# Recognizing a Mixed Polar and Nonpolar Surface on a Lumazine-Binding Protein

The site on the lumazine-binding protein of Mycolicibacterium mucogenicum posed a familiar chemical problem. Aromatic and aliphatic side chains lay among carboxylates, amides and backbone groups, so a partner had to cover nonpolar surface while accommodating polar atoms that would otherwise bond to water. All structures and effects on binding described here were plausible estimates from a structure prediction model, not measurements.

Target sequence: MVLVAGIGAYAYWHDHERAKQVAEIRKVINQFADASDTADTKKMATLMCREEAAQFTSDVPNASDVGPIVPGQRQAVEIAYVVIKDDTAMVGVTRPPLPTVNFDLKRENGTWKLCNA

Starting sequence of the 92-residue minibinder: QEPPAGAVFLEILRESEGLSFEEFVDLVAEKLKKDPNAPRALKYLPFSGALSEEKRRIIAELREGVDPNDPDFDRKVEERAREVKAKVRRRR

Co-folded model of the target and the binder:
Amino acid sequence: MVLVAGIGAYAYWHDHERAKQVAEIRKVINQFADASDTADTKKMATLMCREEAAQFTSDVPNASDVGPIVPGQRQAVEIAYVVIKDDTAMVGVTRPPLPTVNFDLKRENGTWKLCNA
Amino acid sequence: QEPPAGAVFLEILRESEGLSFEEFVDLVAEKLKKDPNAPRALKYLPFSGALSEEKRRIIAELREGVDPNDPDFDRKVEERAREVKAKVRRRR
């Protein structure tokens, strides 16, 4: 059953690689949620692709004297789906009870970034 | 020129302080009509724990009812704002 063993090894590697990419995407989503909770727009921009970050901040100073908006009041982030296609992805994200919002991501220089072009 | 989406995001958070929920609907509706980057900012705001649950719901409801590419966008934003205010009153 050499063919069956080869299929099993490929399936294992494929599942491992997908799980790795999903974990990285979850990390980006959680970091973005954390940044948005404190209105840290500079941090939010670092999690975006070049094109979206340029539209989001335009290098306007995010003055620290704006202050934190709401410290430590974090609501759970739930991920409803992750669809990965080469260097792009779609992620369904919600903070219940609100509906799922789709975010588009691109891999930019080996790193997943939000890219809602 | 026009404020980027991150600036609109911050303006809504700052200007929402002390507003009733119905006043918040009007604030967001005005941003949608005046700022071309407001629709993009509204994609992020339901995500932000800096807003209360009801304000995040208001943002999501306003986003659902309007299309920035619609030639009647401003009128439809005003119509949607009235609908959302009615929903807010029912939830009281």

Each design was made from the best design so far and compared with it. Mutations, all in the binder, were carried forward only where stated.

## p.Lys43Trp and p.Ser48Leu

Predicted affinity following p.Lys43Trp and p.Ser48Leu was about that of the starting design. In helix 3, tryptophan still covered target Val101 and Phe103 but lost lysine's hydrogen bond to the target Asn102 backbone. In the following loop, leucine gave up serine's bond to the target Ser36 backbone and touched target Asp37. Added nonpolar contact may have offset the lost bonds.

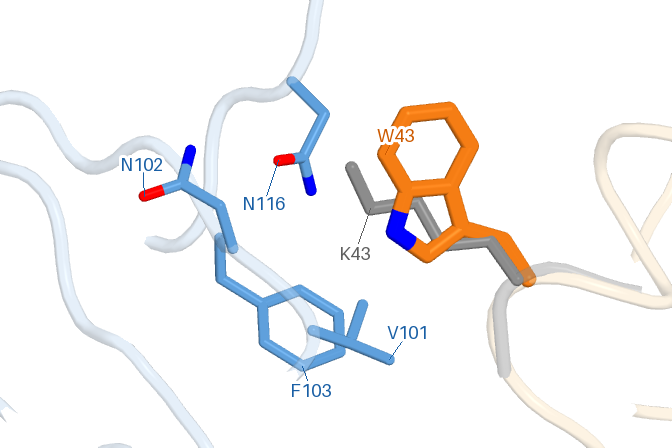
p.Lys43Trp, with the old side chain gray, the new one orange, and target Val101, Asn102, Phe103 and Asn116 blue. Dashes in these pictures mark polar contacts in a single prediction; the text follows the consensus of the predictions, so the two can differ.

## p.Arg56His

Once p.Arg56His was in helix 4, predicted affinity was lower. Histidine stayed against target Leu98 but, probably for lack of reach, lost arginine's hydrogen bond to target Gln75. Binder Arg57 also lost contact with that leucine.

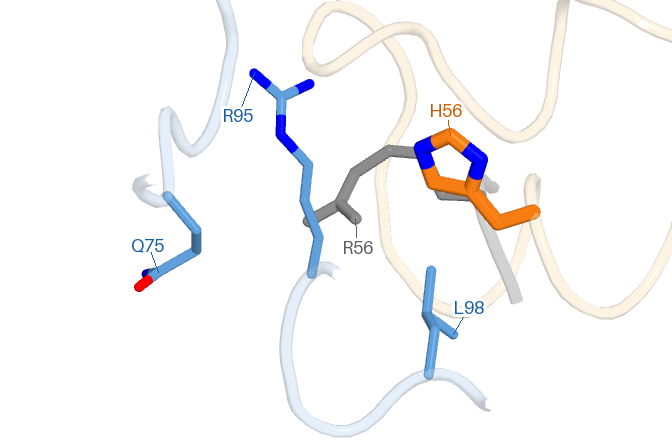
p.Arg56His with target Gln75, Arg95 and Leu98.

## p.Arg40Glu and p.Ala50Asp

Bearing p.Arg40Glu and p.Ala50Asp, the binder was predicted to bind far less strongly. Arg40, in helix 3, had hydrogen-bonded to target Gln55 and the target Asn116 backbone. Glutamate lost these bonds and put negative charge near target Glu52. The new loop aspartate touched target Ile69, as alanine had. Either mutation could have contributed to the loss.

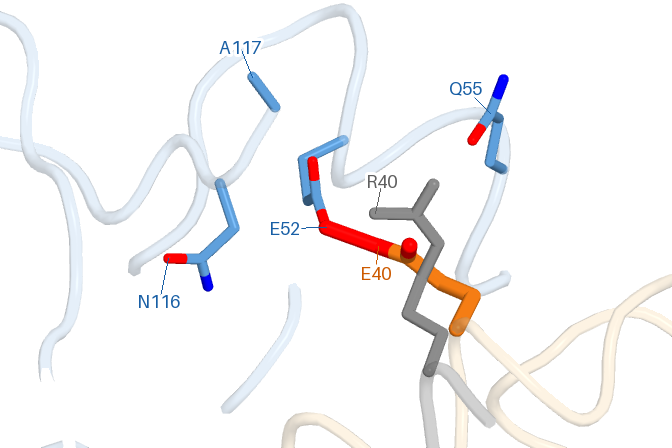
p.Arg40Glu with target Glu52, Gln55 and Asn116.

## p.Phe47Met and p.Gly49Lys

With p.Phe47Met and p.Gly49Lys, the modelled binder bound more readily. At the end of helix 3, methionine kept contact with target Phe32 and Phe103 and the backbone bond to target Arg95, while exchanging target Val93 for Ala33. Lysine preserved glycine's backbone bond to target Asp37, lay along that residue and Arg95, and hydrogen-bonded to target Gln75.

A flexible nonpolar chain and a long hydrogen-bond donor plausibly suited these neighboring environments, although their effects were not separated. Both were carried forward in the new best design so far.

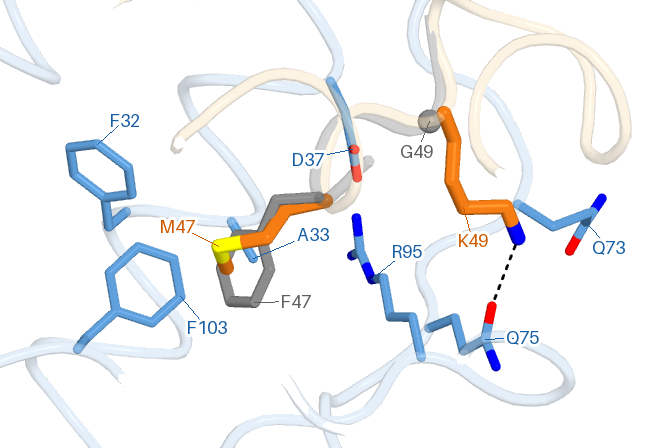
p.Phe47Met and p.Gly49Lys with target Phe32, Ala33, Asp37, Gln75, Arg95 and Phe103.

## p.Ser48Thr

In the p.Ser48Thr variant, the predicted interaction was essentially preserved. Threonine, which also carries a hydroxyl, reproduced serine's contact with target Ser36 and its bond to that residue's backbone. The extra methyl group brought no evident advantage.

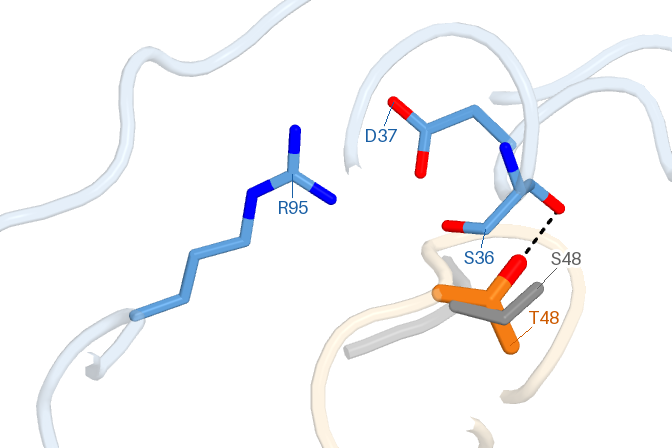
p.Ser48Thr with target Ser36, Asp37 and Arg95.

## p.Leu10Val and p.Ser48Asn

Computed affinity decreased following p.Leu10Val and p.Ser48Asn. In helix 1, Leu10 had rested against target Thr41, Ala63 and Val66, whereas the shorter valine only grazed the surface. Asparagine kept the backbone bond to target Ser36 and also bonded to its side chain. Poorer nonpolar packing was a plausible cause, but asparagine could not be excluded.

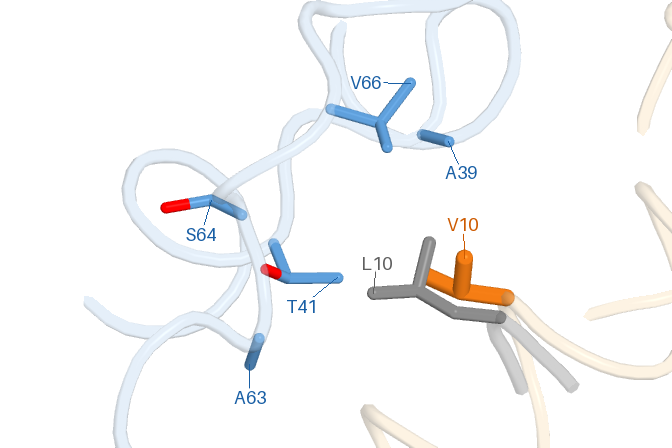
p.Leu10Val with target Ala39, Thr41, Ala63 and Val66.

## p.Ala50Asp

Once p.Ala50Asp was introduced alone, predicted affinity was much lower. Alanine had sat loosely beside target Ser36, Asp37 and Ile69. Aspartate pressed against Ile69, and binder Lys49 lost its hold on target Gln75 and Arg95. A carboxylate beside nonpolar surface and near another acid was probably costly, which could also explain much of the earlier loss with p.Arg40Glu.

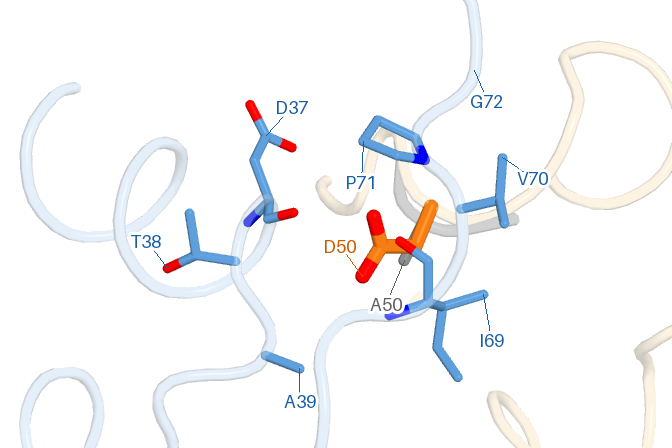
p.Ala50Asp with target Asp37, Ala39 and Ile69.

## p.Arg40Tyr

Bearing p.Arg40Tyr, the binder was expected to bind less strongly. The ring lay against target Gln55 but replaced neither arginine's hydrogen bond to it nor the bond to the target Asn116 backbone. This polar patch appeared to prefer a flexible, positively charged donor.

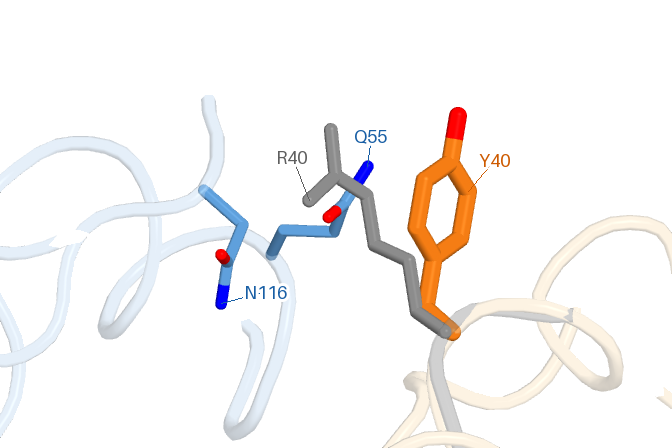
p.Arg40Tyr with target Gln55 and Asn116.

## p.Phe9His

With p.Phe9His, the binder was predicted to bind far less readily. Phe9, in helix 1, had nestled among target Ser36, Ala39, Thr41 and Met44. The variant could not be placed reliably, so its contacts were unknown. A smaller, more polar ring presumably suited this largely nonpolar patch poorly.

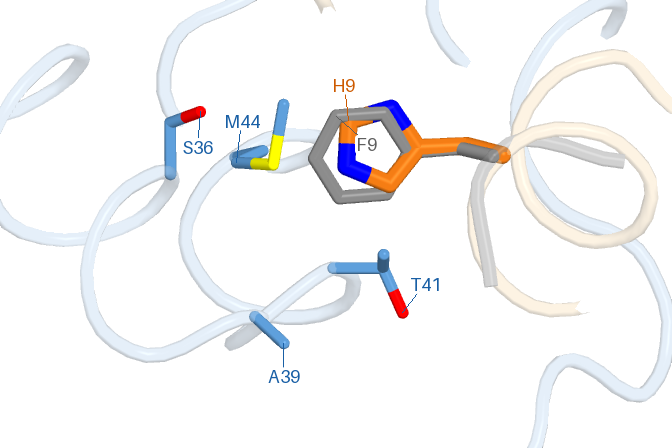
p.Phe9His with target Ser36, Ala39, Thr41 and Met44.

## p.Ser48Gln

In the p.Ser48Gln variant, the modelled interaction was greatly weakened. Glutamine still bonded to the target Ser36 backbone but leaned on target Asp37, and binder Lys49 exchanged its bond to target Gln75 for one to the target Gln73 backbone. Leucine had been tolerated in an earlier double mutant, so bulk alone seemed an insufficient explanation. The long polar chain may have disturbed the loop.

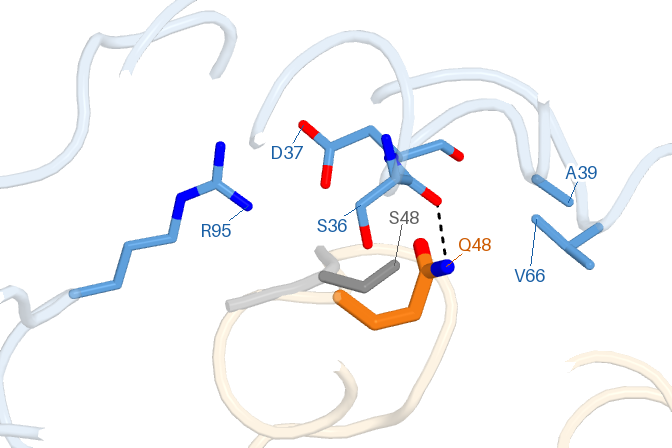
p.Ser48Gln with target Ser36, Asp37 and Arg95.

## p.Leu10Ile

Predicted affinity fell following p.Leu10Ile. Isoleucine retained target Thr41 and Val66 but lost leucine's contact with target Ala63. Like valine, it branches next to the backbone, suggesting that shape mattered here as well as hydrophobicity.

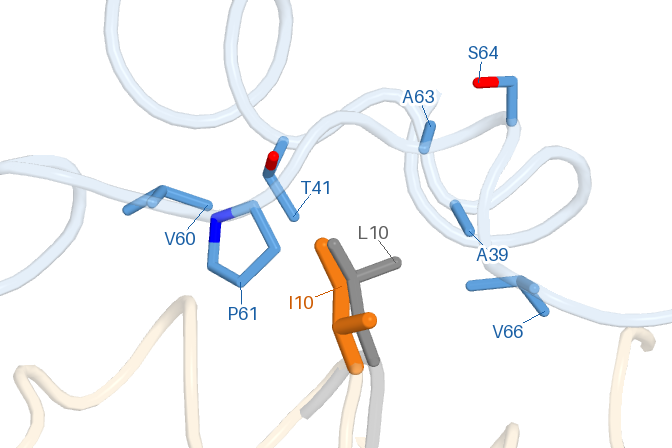
p.Leu10Ile with target Thr41, Ala63 and Val66.

## p.Glu53Phe

Once p.Glu53Phe was in helix 4, computed affinity was about unchanged. Glutamate had touched target Pro97, and phenylalanine reached target Leu98 as well. Binder Arg56 lost its own contact with that leucine, so one contact may simply have replaced another.

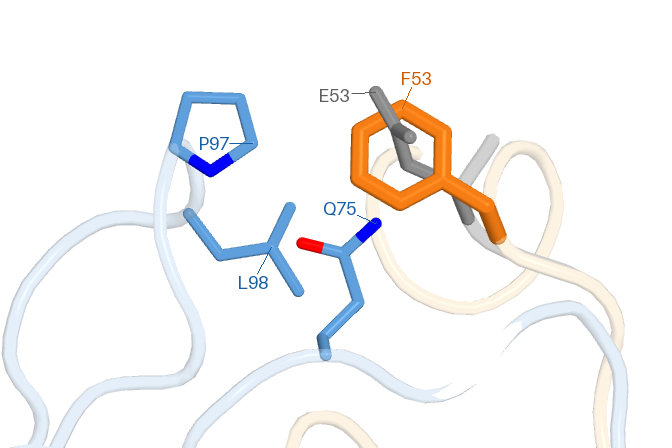
p.Glu53Phe with target Gln75, Pro97 and Leu98.

## p.Tyr44Glu and p.Glu53Met

Bearing p.Tyr44Glu and p.Glu53Met, the binder was predicted to bind much less strongly, and no trustworthy arrangement of the complex emerged. Tyr44, in helix 3, had lain among target Phe32, Met44, Met48, Phe56 and Phe103 while hydrogen-bonding to target Glu52. A carboxylate in that hydrophobic pocket, near another acid, was the likelier cause, since position 53, beside target Pro97, had already accepted a nonpolar residue.

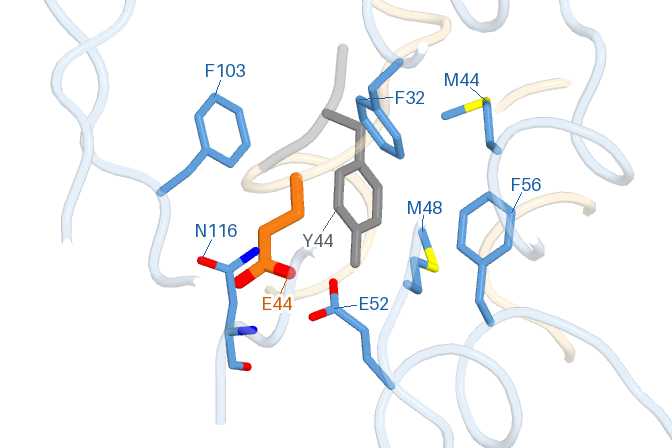
p.Tyr44Glu, laid onto the earlier design's pose, with target Phe32, Met44, Met48, Glu52, Phe56 and Phe103.

## p.Gly6Leu and p.Tyr44Val

With p.Gly6Leu and p.Tyr44Val, the modelled binder bound less readily. Of tyrosine's partners, valine kept only target Phe32. Leucine, in helix 1, reached target Met44, Ala45 and Met48, but the backbone bonds from binder Gly6 to target Phe56 and from binder Ala5 to target Gln55 disappeared. Leucine apparently occupied some of the vacated space without compensating for these losses.

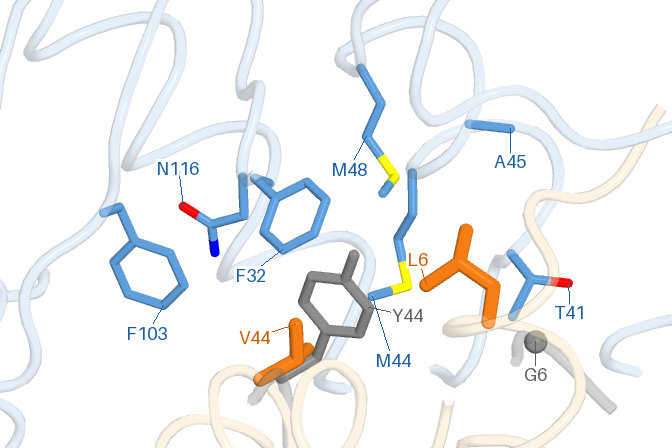
p.Tyr44Val and p.Gly6Leu with target Phe32, Met44, Ala45, Met48 and Phe103.

## p.Ala60Met

In the p.Ala60Met variant, the predicted interaction was strengthened. Alanine, in helix 4, had made no lasting contact, whereas methionine reached target Leu98, Pro99 and Val101. Covering this nonpolar patch evidently outweighed the loss of some contacts at binder Leu10 and Lys43. The mutation was carried forward.

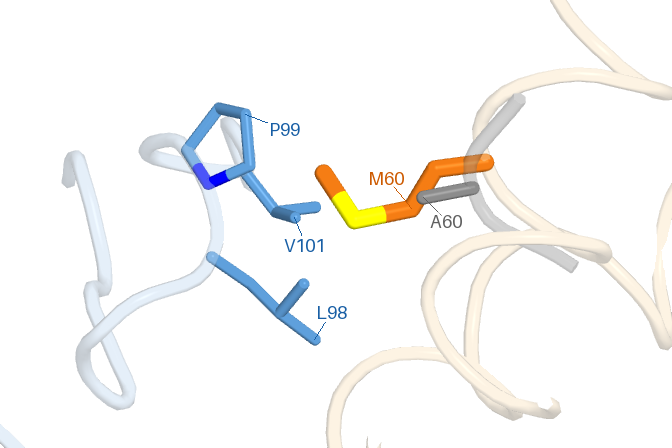
p.Ala60Met with target Leu98, Pro99 and Val101.

## p.Phe9Tyr and p.Arg57Asp

Computed affinity dropped sharply following p.Phe9Tyr and p.Arg57Asp. Tyrosine kept contact with target Thr41 and Met44 and gained a bond to the target Ser36 backbone. In helix 4, aspartate scarcely reached target Leu98, which arginine had covered, and binder Glu53 and Met60 also lost that leucine. Either the added hydroxyl or the loosened helix 4 contacts could have been responsible.

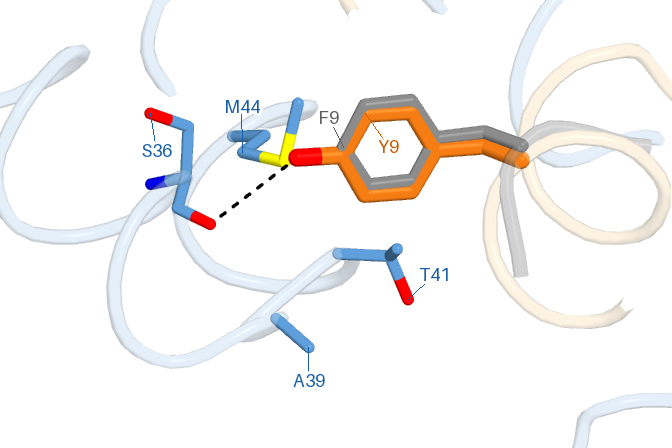
p.Phe9Tyr with target Ser36, Ala39, Thr41 and Met44.

## p.Arg63Ala

Once p.Arg63Ala was in helix 4, expected affinity was much the same. Arginine had only brushed target Val101, and alanine made no persistent contact, consistent with a peripheral position.

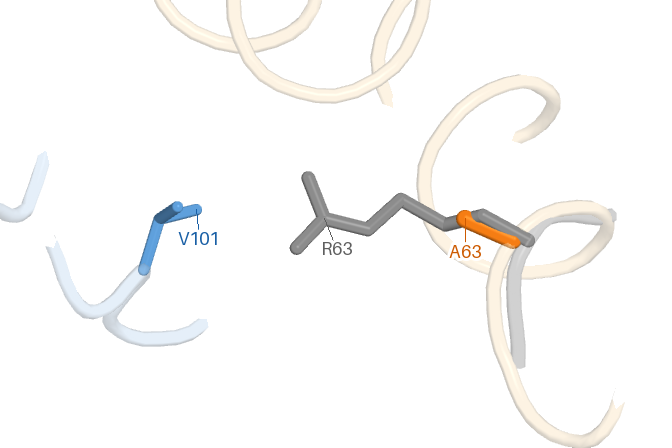
p.Arg63Ala with target Val101.

## p.Pro46Ser

Bearing p.Pro46Ser, the binder was predicted to bind more strongly. Like proline, serine made only glancing contact with target Val101, so its own contacts did not explain the gain. Removing proline may have relaxed helix 3, where binder Lys43 regained target Phe103 and its bond to the target Asn102 backbone. The mutation was kept.

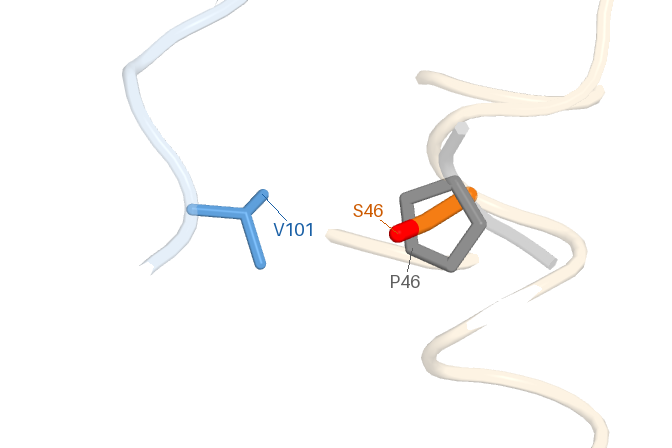
p.Pro46Ser with target Val101.

## What the target asked of a binder

The best design overall combined p.Pro46Ser, p.Phe47Met, p.Gly49Lys and p.Ala60Met. It had a confidently modelled interface and was predicted to bind far better than the starting design.

Final sequence: QEPPAGAVFLEILRESEGLSFEEFVDLVAEKLKKDPNAPRALKYLSMSKALSEEKRRIIMELREGVDPNDPDFDRKVEERAREVKAKVRRRR

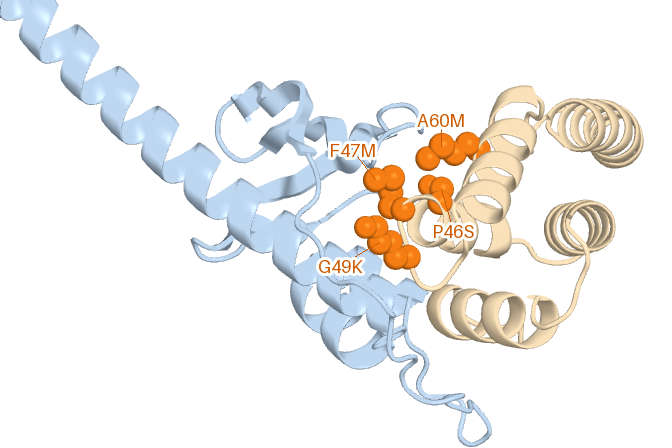
The final complex, with the target pale blue, the binder pale orange and the side chains that differ from the start as orange spheres.

The predictions favored a nonpolar core of binder residues: phenylalanine at 9, leucine at 10, and tyrosine at 44, filling the pocket around target Phe32 and bonding to target Glu52. Glycine at 6 accompanied close backbone pairing with target Phe56. Methionine at 60 extended the interface over target Leu98 and Pro99, and serine was preferred to proline at 46.

Around this core, they favored long, positively charged donors at binder positions 40, facing target Gln55, and 56, near target Gln75 and Leu98. Methionine at 47 and lysine at 49 were favored as a pair. Position 48 accepted serine or threonine, while 53 and 63 tolerated the single changes tried.

The predictions disfavored histidine at binder position 9 or 56, isoleucine at 10, tyrosine at 40, glutamine at 48 and aspartate at 50. Acids at 40, 44 and 57, tyrosine at 9 and valine at 10 or 44 were also suspect, although each was tested only alongside another mutation.